# Mutations in a minibinder against a Pedobacter DUF2116 protein

The binder covers a surface made mostly of β-strands and loops on its target, a DUF2116 family Zn-ribbon domain-containing protein from Pedobacter. One target strand offers its backbone for pairing, with aromatic side chains on one side of it and a charged loop nearby. The binder is a 68-residue minibinder built from helices and strands.

Target sequence: MSQINPENQKKCTFCSKILHGRSDQRFCNDTCRNTYNRHKRTAEKIKEHVNTPEIFRIIKKNYEILKKGRERPLDDNETIFTNTIDIMAQGFNPKFFTSITKDKSGMQWYCVFEMGFSIGDEYIYIKDFPEQGEV

Starting binder sequence: SEEEERLISRALEEGYEIRVRQDENGNWVFKLYNPDGTLVASLIVEGEPKALPEAFKKFKRKIYEELQ

Co-folded model of the target and the binder:
């Protein structure tokens, strides 16, 4: 009498065929399990936060602004100064960066790839950290 | 001073460039370049414990004297 209750019968998580094995069984076989897990991983990989493409654009813009803010290439260990007001007016968004590091004096830098910035009241300091731009 | 800050800010807008590095002894080496790329002022600031903004205070005065 109780062996035929459609609402209580276990079904394969992938193909929905009725399972006749152990109470903890979730799949017919390894093929169903592997296919289900592959589909689940693919679906999870596709889901992005809605703002992710915009954040990439902001990071790219920040990089171009920092690059433009110096008239000549920096030498090793060189720091350049620019007006905070001017950089911010170009649309620089200091919320978004790729890494954080400290120099030998203990000063903290936020980096957009290899280009580090530190924001003061009047000036933004810009310095290269090549190791922060390596993969 | 406010006067120094305004002068320096205007110079940066006009294309002057301020660069600094630490030498092997930890001294701050400041340089000011005009828009043509010519070095027009420099100063070495002793005192490796000073953070960059503190060290820069001494160079601000040099910039003001040079550009006024």
């Amino acid at each position: 009498m109780s062996q035929i209750n459609p609402e209580n019968q276990k079904k394969c998580t992938f193909c929905s065929k009725i399972l006749h094995g152990r109470s903890d069984q979730r799949f017919c076989n390894d093929t169903c399990r592997n296919t289900y897990n592959r589909h689940k991983r693919t679906a999870e990989k596709i889901k992005e936060h809605v703002n992710t493409p915009e954040i990439f654009r902001i990071i790219k813009k920040n990089y171009e602004i920092l690059k433009k803010g110096r008239e000549r290439p920096l030498d090793d260990n060189e720091t350049i100064f620019t007006n905070t007001i001017d950089i911010m007016a170009q649309g620089f968004n200091p919320k978004f960066f790729t890494s954080i590091t400290k120099d030998k004096s203990g000063m903290q830098w936020y980096c957009v790839f290899e280009m580090g910035f530190s924001i003061g009241d009047e000036y933004i300091y810009i310095k290269d950290f090549p190791e922060q731009g390596e993969v | 001073s406010e006067e120094e800050e305004r002068l320096i800010s205007r110079a940066l807008e006009e294309g002057y460039e301020i660069r600094v590095r630490q030498d092997e002894n930890g001294n701050w080496v400041f340089k000011l370049y005009n828009p043509d790329g010519t070095l027009v002022a420099s100063l070495i600031v002793e005192g490796e414990p000073k953070a960059l903004p503190e060290a820069f205070k001494k160079f601000k005065r040099k910039i003001y004297e040079e550009l006024q």

At the start, strand 1 of the binder pairs with target T79 and F81 and reaches toward target R72 and E78. Helix 1 lies against target N83 and Y123, while helix 2 covers target F81, Y123 and Y125. Every structure and binding effect described here is computed, not measured.

## Variant 1: I18H

Binder I18, in strand 1, hydrogen-bonds backbone to backbone with target F81 and also rests against that residue. Compared with the starting design, I18H produces much looser predicted binding.

The variant cannot be placed reliably on the target, so its contacts are unknown. A polar imidazole is probably a poor substitute for a hydrophobic, β-branched side chain that favors strand geometry. I18 stays.

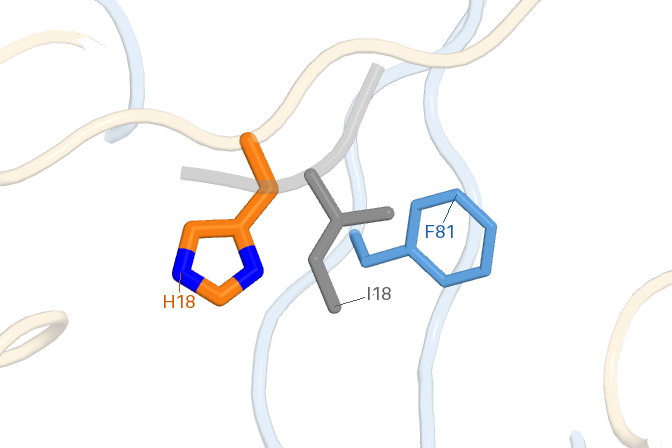
Binder mutation I18H beside target F81, with the old side chain in gray, the new one in orange and the target in blue. In every panel, a dashed line is a polar contact in that particular model; the text goes by what most predictions agree on, which may be fewer bonds.

## Variant 2: F56M

Binder F56 projects from helix 2 onto target F81 and Y123. F56M leaves the binder's modelled hold on the target looser than that of the starting design.

M56 still meets F81 but no longer Y123, while binder R19 picks up a contact with target I80. The broad phenyl ring seems to bridge the two target aromatics better than a narrow, flexible chain. F56 is retained.

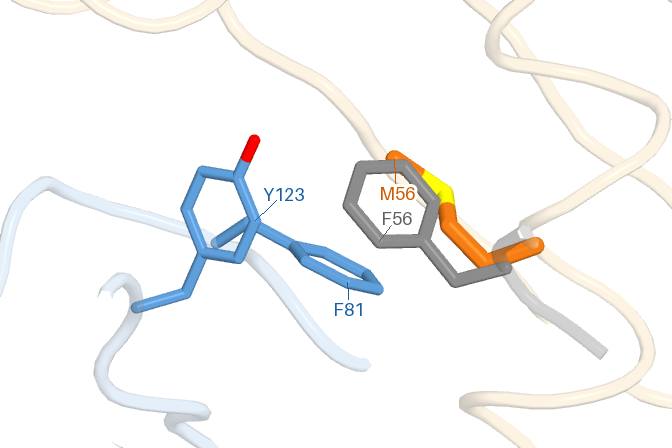
Binder mutation F56M with target F81 and Y123.

## Variant 3: R19E

Binder R19, in strand 1, hydrogen-bonds to the backbone of target R72 and P73 and forms a salt bridge with target E78. It also lies against E78 and R72, despite sharing the latter's positive charge. The computed verdict on R19E is that it destabilizes binding relative to the starting design.

No dependable bound arrangement emerges. Glutamate cannot donate hydrogen bonds to backbone carbonyls and would face a like charge at E78, which probably outweighs any attraction to R72. The mutation is dropped.

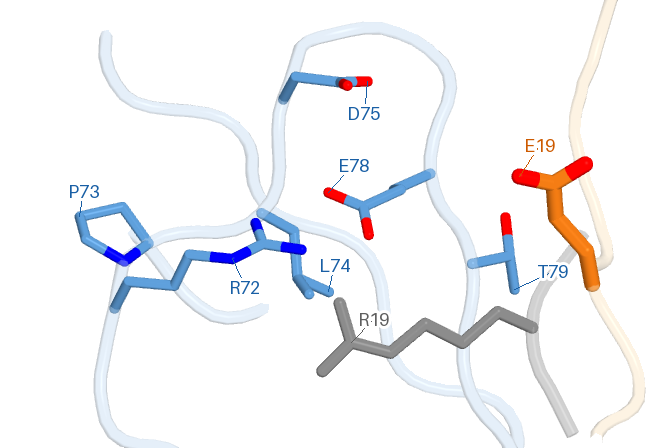
Binder mutation R19E among target R72, P73, L74, D75, E78 and T79.

## Variant 4: E5Q+R21Q

Binder E5, in helix 1, touches target E122 and Y123, hydrogen-bonding to the tyrosine while sitting near the negative charge of E122. Binder R21, in strand 1, only grazes target N77 and E78. The interaction made by the E5Q+R21Q variant keeps roughly the predicted strength of the starting design.

Q5 touches and hydrogen-bonds to E122 but lets go of Y123, and Q21 settles against N77 and E78. These gains and losses may cancel, although the two mutations cannot be judged separately. Neither is carried forward.

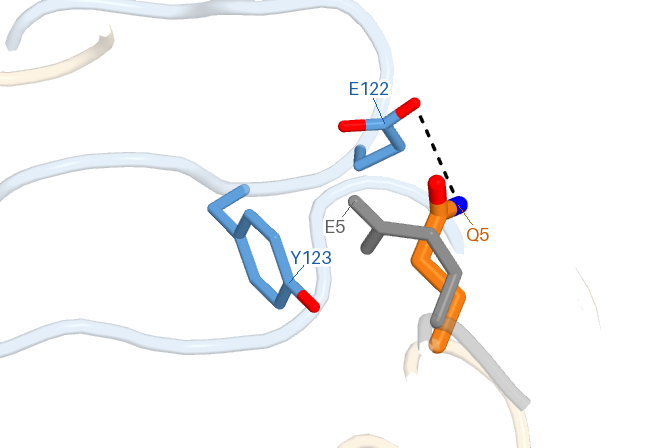
Binder mutation E5Q with target E122 and Y123.

## Variant 5: Q22W+L52T

Binder Q22, in strand 1, brushes target N77 and S105, and binder L52, in helix 2, sits on target F81 and Y125. Compared with the starting design, Q22W+L52T produces looser predicted binding.

The binder's position is too uncertain for contacts to be read. Threonine may be too short and polar to cover the aromatic patch, tryptophan may be too bulky beside the loops, or both. The starting design remains the best so far.

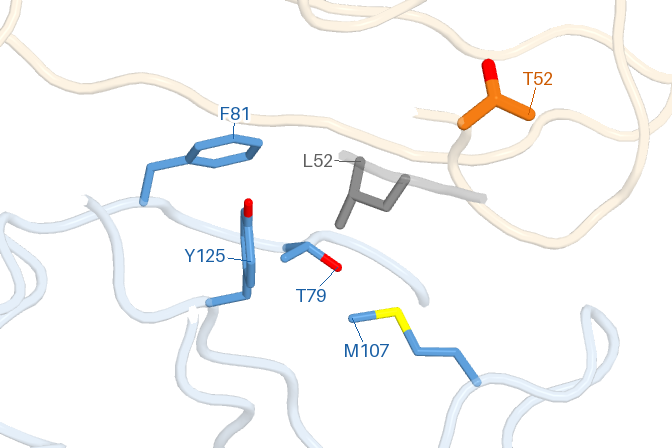
Binder mutation L52T, with the variant laid onto the earlier design's pose, beside target T79, F81, M107 and Y125.

## Variant 6: E13S+E65R

Binder E13, in helix 1, holds its negative charge close to target D86. Binder E65, in helix 2, makes no lasting contact with the target. E13S+E65R leaves the binder's predicted hold tighter than that of the starting design.

S13 hydrogen-bonds to target N83 and D86, R65 again has no stable partner on the target, and binder E5 stops resting on target E122. Exchanging charge repulsion for hydrogen bonds is the likeliest explanation, but R65 could contribute through overall charge or helix stability. Both mutations are carried forward in the new best design so far.

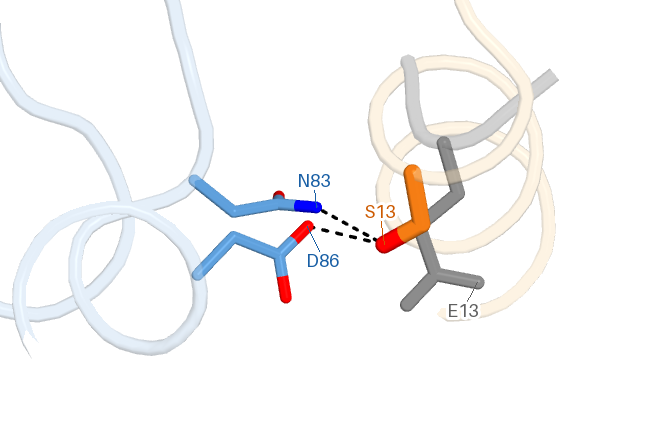
Binder mutation E13S with target N83 and D86.

## Variant 7: R19D

In this background, binder R19 keeps its links from strand 1 to target R72, P73 and E78, and also leans on target I80. Against the best design so far, the computed verdict on R19D is strongly destabilizing for binding.

The complex has no trustworthy geometry. Like glutamate, aspartate brings negative charge toward E78 and lacks arginine's hydrogen-bond donors, and its shorter reach may cost further packing. R19 stays.

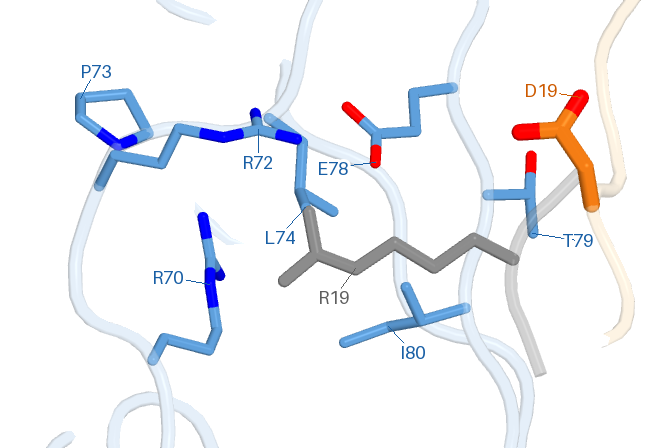
Binder mutation R19D among target R70, R72, P73, L74, E78, T79 and I80.

## Variant 8: I18F

Binder I18 provides strand 1 with both a backbone hydrogen bond and a packing contact to target F81. The interaction made by the I18F variant loses predicted strength against the best design so far.

F18 touches F81, but the backbone bond is gone, and binder V20 and L52 both lose contact with F81. New contacts from binder L12, R19 and R21 to target F81, L74 and E78, respectively, do not make up for this. Together with I18H, the result suggests that a ring here disturbs strand pairing even when it is hydrophobic. The mutation is set aside.

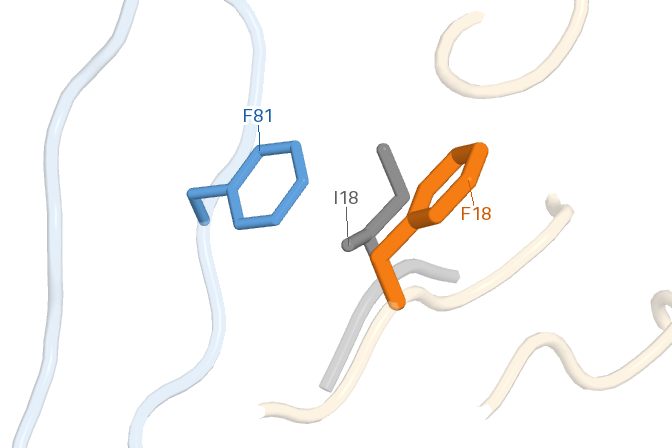
Binder mutation I18F next to target F81.

## Variant 9: L12F

Binder L12, in helix 1, fits against target T82, N83 and Y123. Compared with the best design so far, L12F produces much looser computed binding.

F12 keeps those neighbors and adds target F81, and binder R19 reaches target L74. However, binder S13 loses its hydrogen bonds to target N83 and D86, and binder L52 comes off F81. The larger ring probably wedges into a space that leucine already fills, displacing useful contacts around it. L12 is retained.

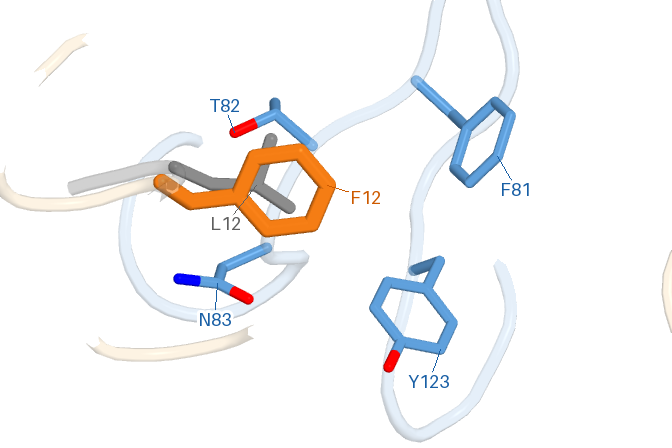
Binder mutation L12F with target F81, T82, N83 and Y123.

## Variant 10: R19M

Binder R19 ties strand 1 to the backbone of target R72 and P73 and to the charge of E78, while lying across I80. R19M leaves the modelled hold far looser than in the best design so far.

M19 retains only the I80 contact. Binder E17 loses its own contact with I80, and binder R21 gains one with E78. Methionine introduces no negative charge, so the loss suggests that arginine's polar tip matters in its own right. The mutation is dropped.

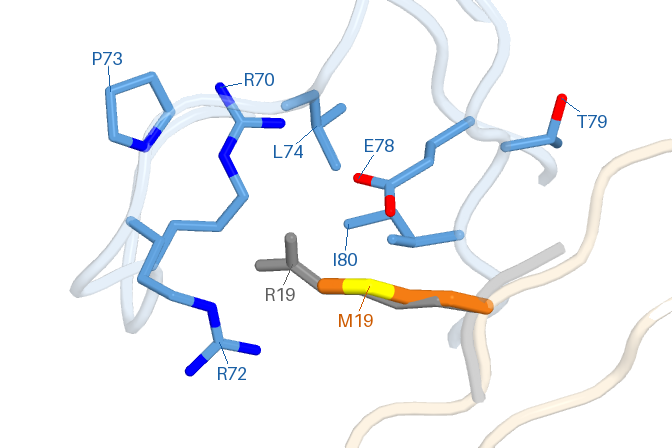
Binder mutation R19M among target R70, R72, P73, L74, E78, T79 and I80.

## Variant 11: L52M

In the best design so far, binder L52 extends from helix 2 to target T79, F81 and Y125. Against that design, the predicted verdict on L52M is stabilizing for binding.

M52 rests on F81 and Y125 and gives up T79, so the contacts alone do not explain the gain. An unbranched, polarizable side chain may simply fit the aromatic rings better. L52M is carried forward with E13S+E65R.

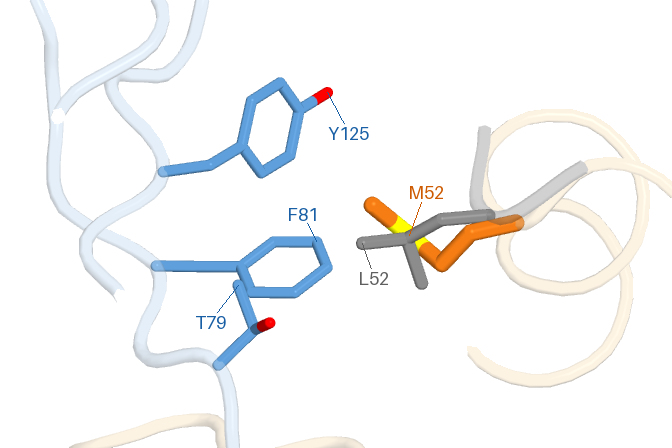
Binder mutation L52M with target T79, F81 and Y125.

## Variant 12: Q22L

Binder Q22, in strand 1, now makes only glancing contact with target N77. The interaction made by the Q22L variant gains predicted strength over the best design so far.

L22 forms a backbone hydrogen bond with N77 and lies against target S105. Elsewhere, binder W28 meets S105, binder F30 meets target F81, and binder E5 regains its packing with target E122. A medium-sized hydrophobic side chain appears to seat this end of the strand and bring strand 2 closer. Q22L joins the mutations carried forward.

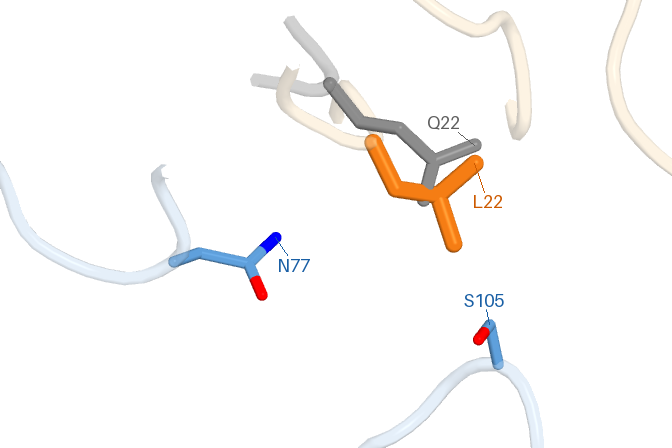
Binder mutation Q22L with target N77 and S105.

## Variant 13: R19D

With L22 and M52 in place, binder R19 contacts target R72, L74, E78 and I80 from strand 1, keeping its salt bridge and its hydrogen bonds to the loop backbone. Compared with the best design so far, R19D produces much looser predicted binding.

Once again, the aspartate variant has no reliable placement. Improvements elsewhere apparently cannot compensate for losing arginine's grip on the loop, and R19 stays.

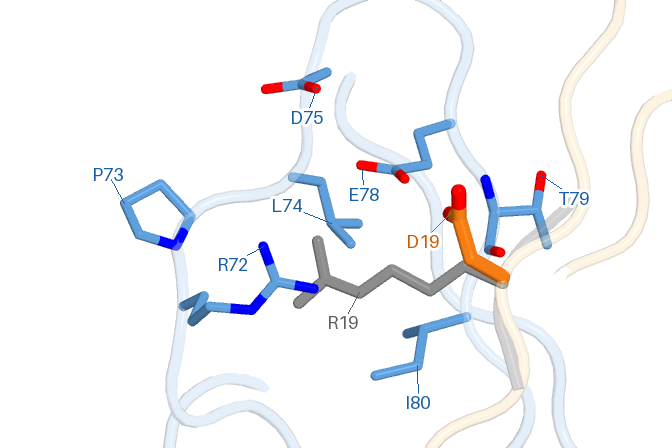
Binder mutation R19D, with the variant laid onto the earlier design's pose, among target R72, P73, L74, D75, E78, T79 and I80.

## Variant 14: M52R

Binder M52, in helix 2, now nestles among target F81, M107 and Y125. M52R leaves the computed hold far looser than in the best design so far.

R52 only skims F81 and M107. The contacts of binder E5 with target E122 and binder I8 with target Y123 disappear, as does the backbone bond from binder L22 to target N77, while binder Y33 gains contact with target R72. Burying a charge in this hydrophobic patch is probably costly enough to shift the whole binder. M52 is retained.

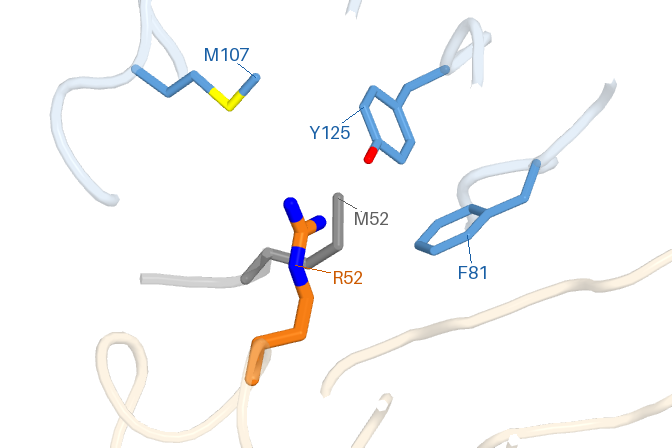
Binder mutation M52R with target F81, M107 and Y125.

## Variant 15: E5D+S9A

Both positions lie in helix 1. Binder E5 touches target E122 and Y123 and hydrogen-bonds to the latter, while binder S9 makes backbone and side-chain hydrogen bonds with target N83. Against the best design so far, the modelled verdict on E5D+S9A is destabilizing for binding.

D5 remains against the like-charged E122 and still hydrogen-bonds to Y123, but no longer packs against it. A9 keeps only the backbone bond to N83. The shorter acid, the missing hydroxyl or both could be responsible. Neither mutation is kept.

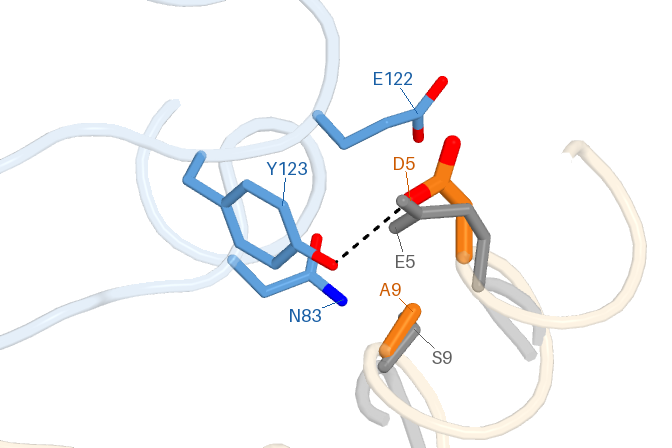
Binder mutations E5D+S9A with target N83, E122 and Y123.

## Variant 16: R19W

Binder R19, in strand 1, combines packing against target R72, L74, E78 and I80 with hydrogen bonds to the R72 and P73 backbone and a salt bridge to E78. The interaction made by the R19W variant loses a great deal of predicted strength against the best design so far.

W19 keeps all the packing partners but none of the polar links. Binder E17 also loses its salt bridge to R72 and its contact with I80, and binder L22 loses its backbone bond to target N77. As with methionine, hydrophobic contact seems unable to replace the guanidinium group. The mutation is dropped.

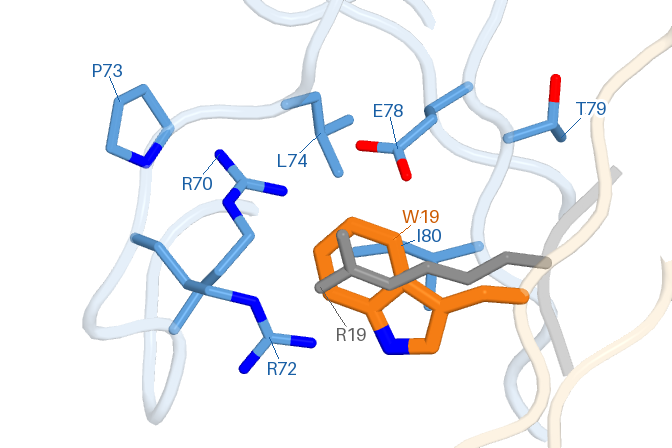
Binder mutation R19W among target R70, R72, P73, L74, E78, T79 and I80.

## The final design: E13S+Q22L+L52M+E65R

The best design overall is variant 12. It is predicted to bind far better than the starting design, and its interface is modelled with confidence.

Final binder sequence: SEEEERLISRALSEGYEIRVRLDENGNWVFKLYNPDGTLVASLIVEGEPKAMPEAFKKFKRKIYRELQ

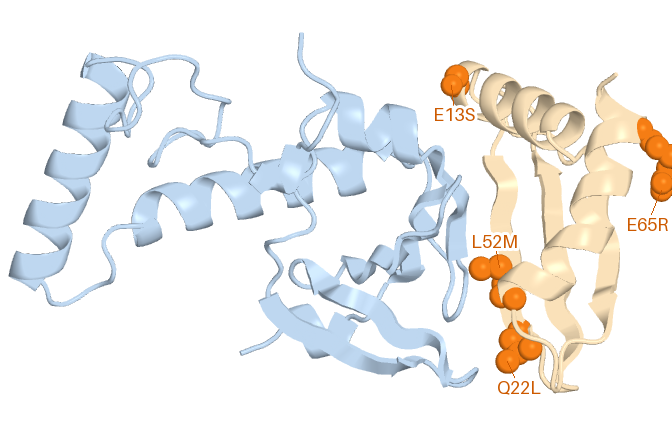
The whole final complex, with the target in pale blue, the binder in pale orange and the side chains that differ from the start as orange spheres.

## What this target wants from a binder

The predictions favor a binder strand that pairs with target T79 and F81 through V20 and I18, with isoleucine preferred over either ring tried at position 18. Between them they favor R19, which can both donate hydrogen bonds to the target loop backbone and pair with target E78. Further along the strand, leucine does better than glutamine at position 22, beside target N77 and S105.

Over target F81, M107, Y123 and Y125, the predictions favor hydrophobic side chains of matched size and shape: leucine at binder position 12, methionine at 52 and phenylalanine at 56. Near target N83 and D86 they lean toward small hydrogen-bonding residues, binder S9 and S13, although the evidence for each comes from paired mutations.

The changes to avoid, according to these predictions, are an acidic or hydrophobic replacement for binder R19, a ring at position 12 or 18, a positive charge at 52, and a slimmer chain at 56 that no longer reaches target Y123.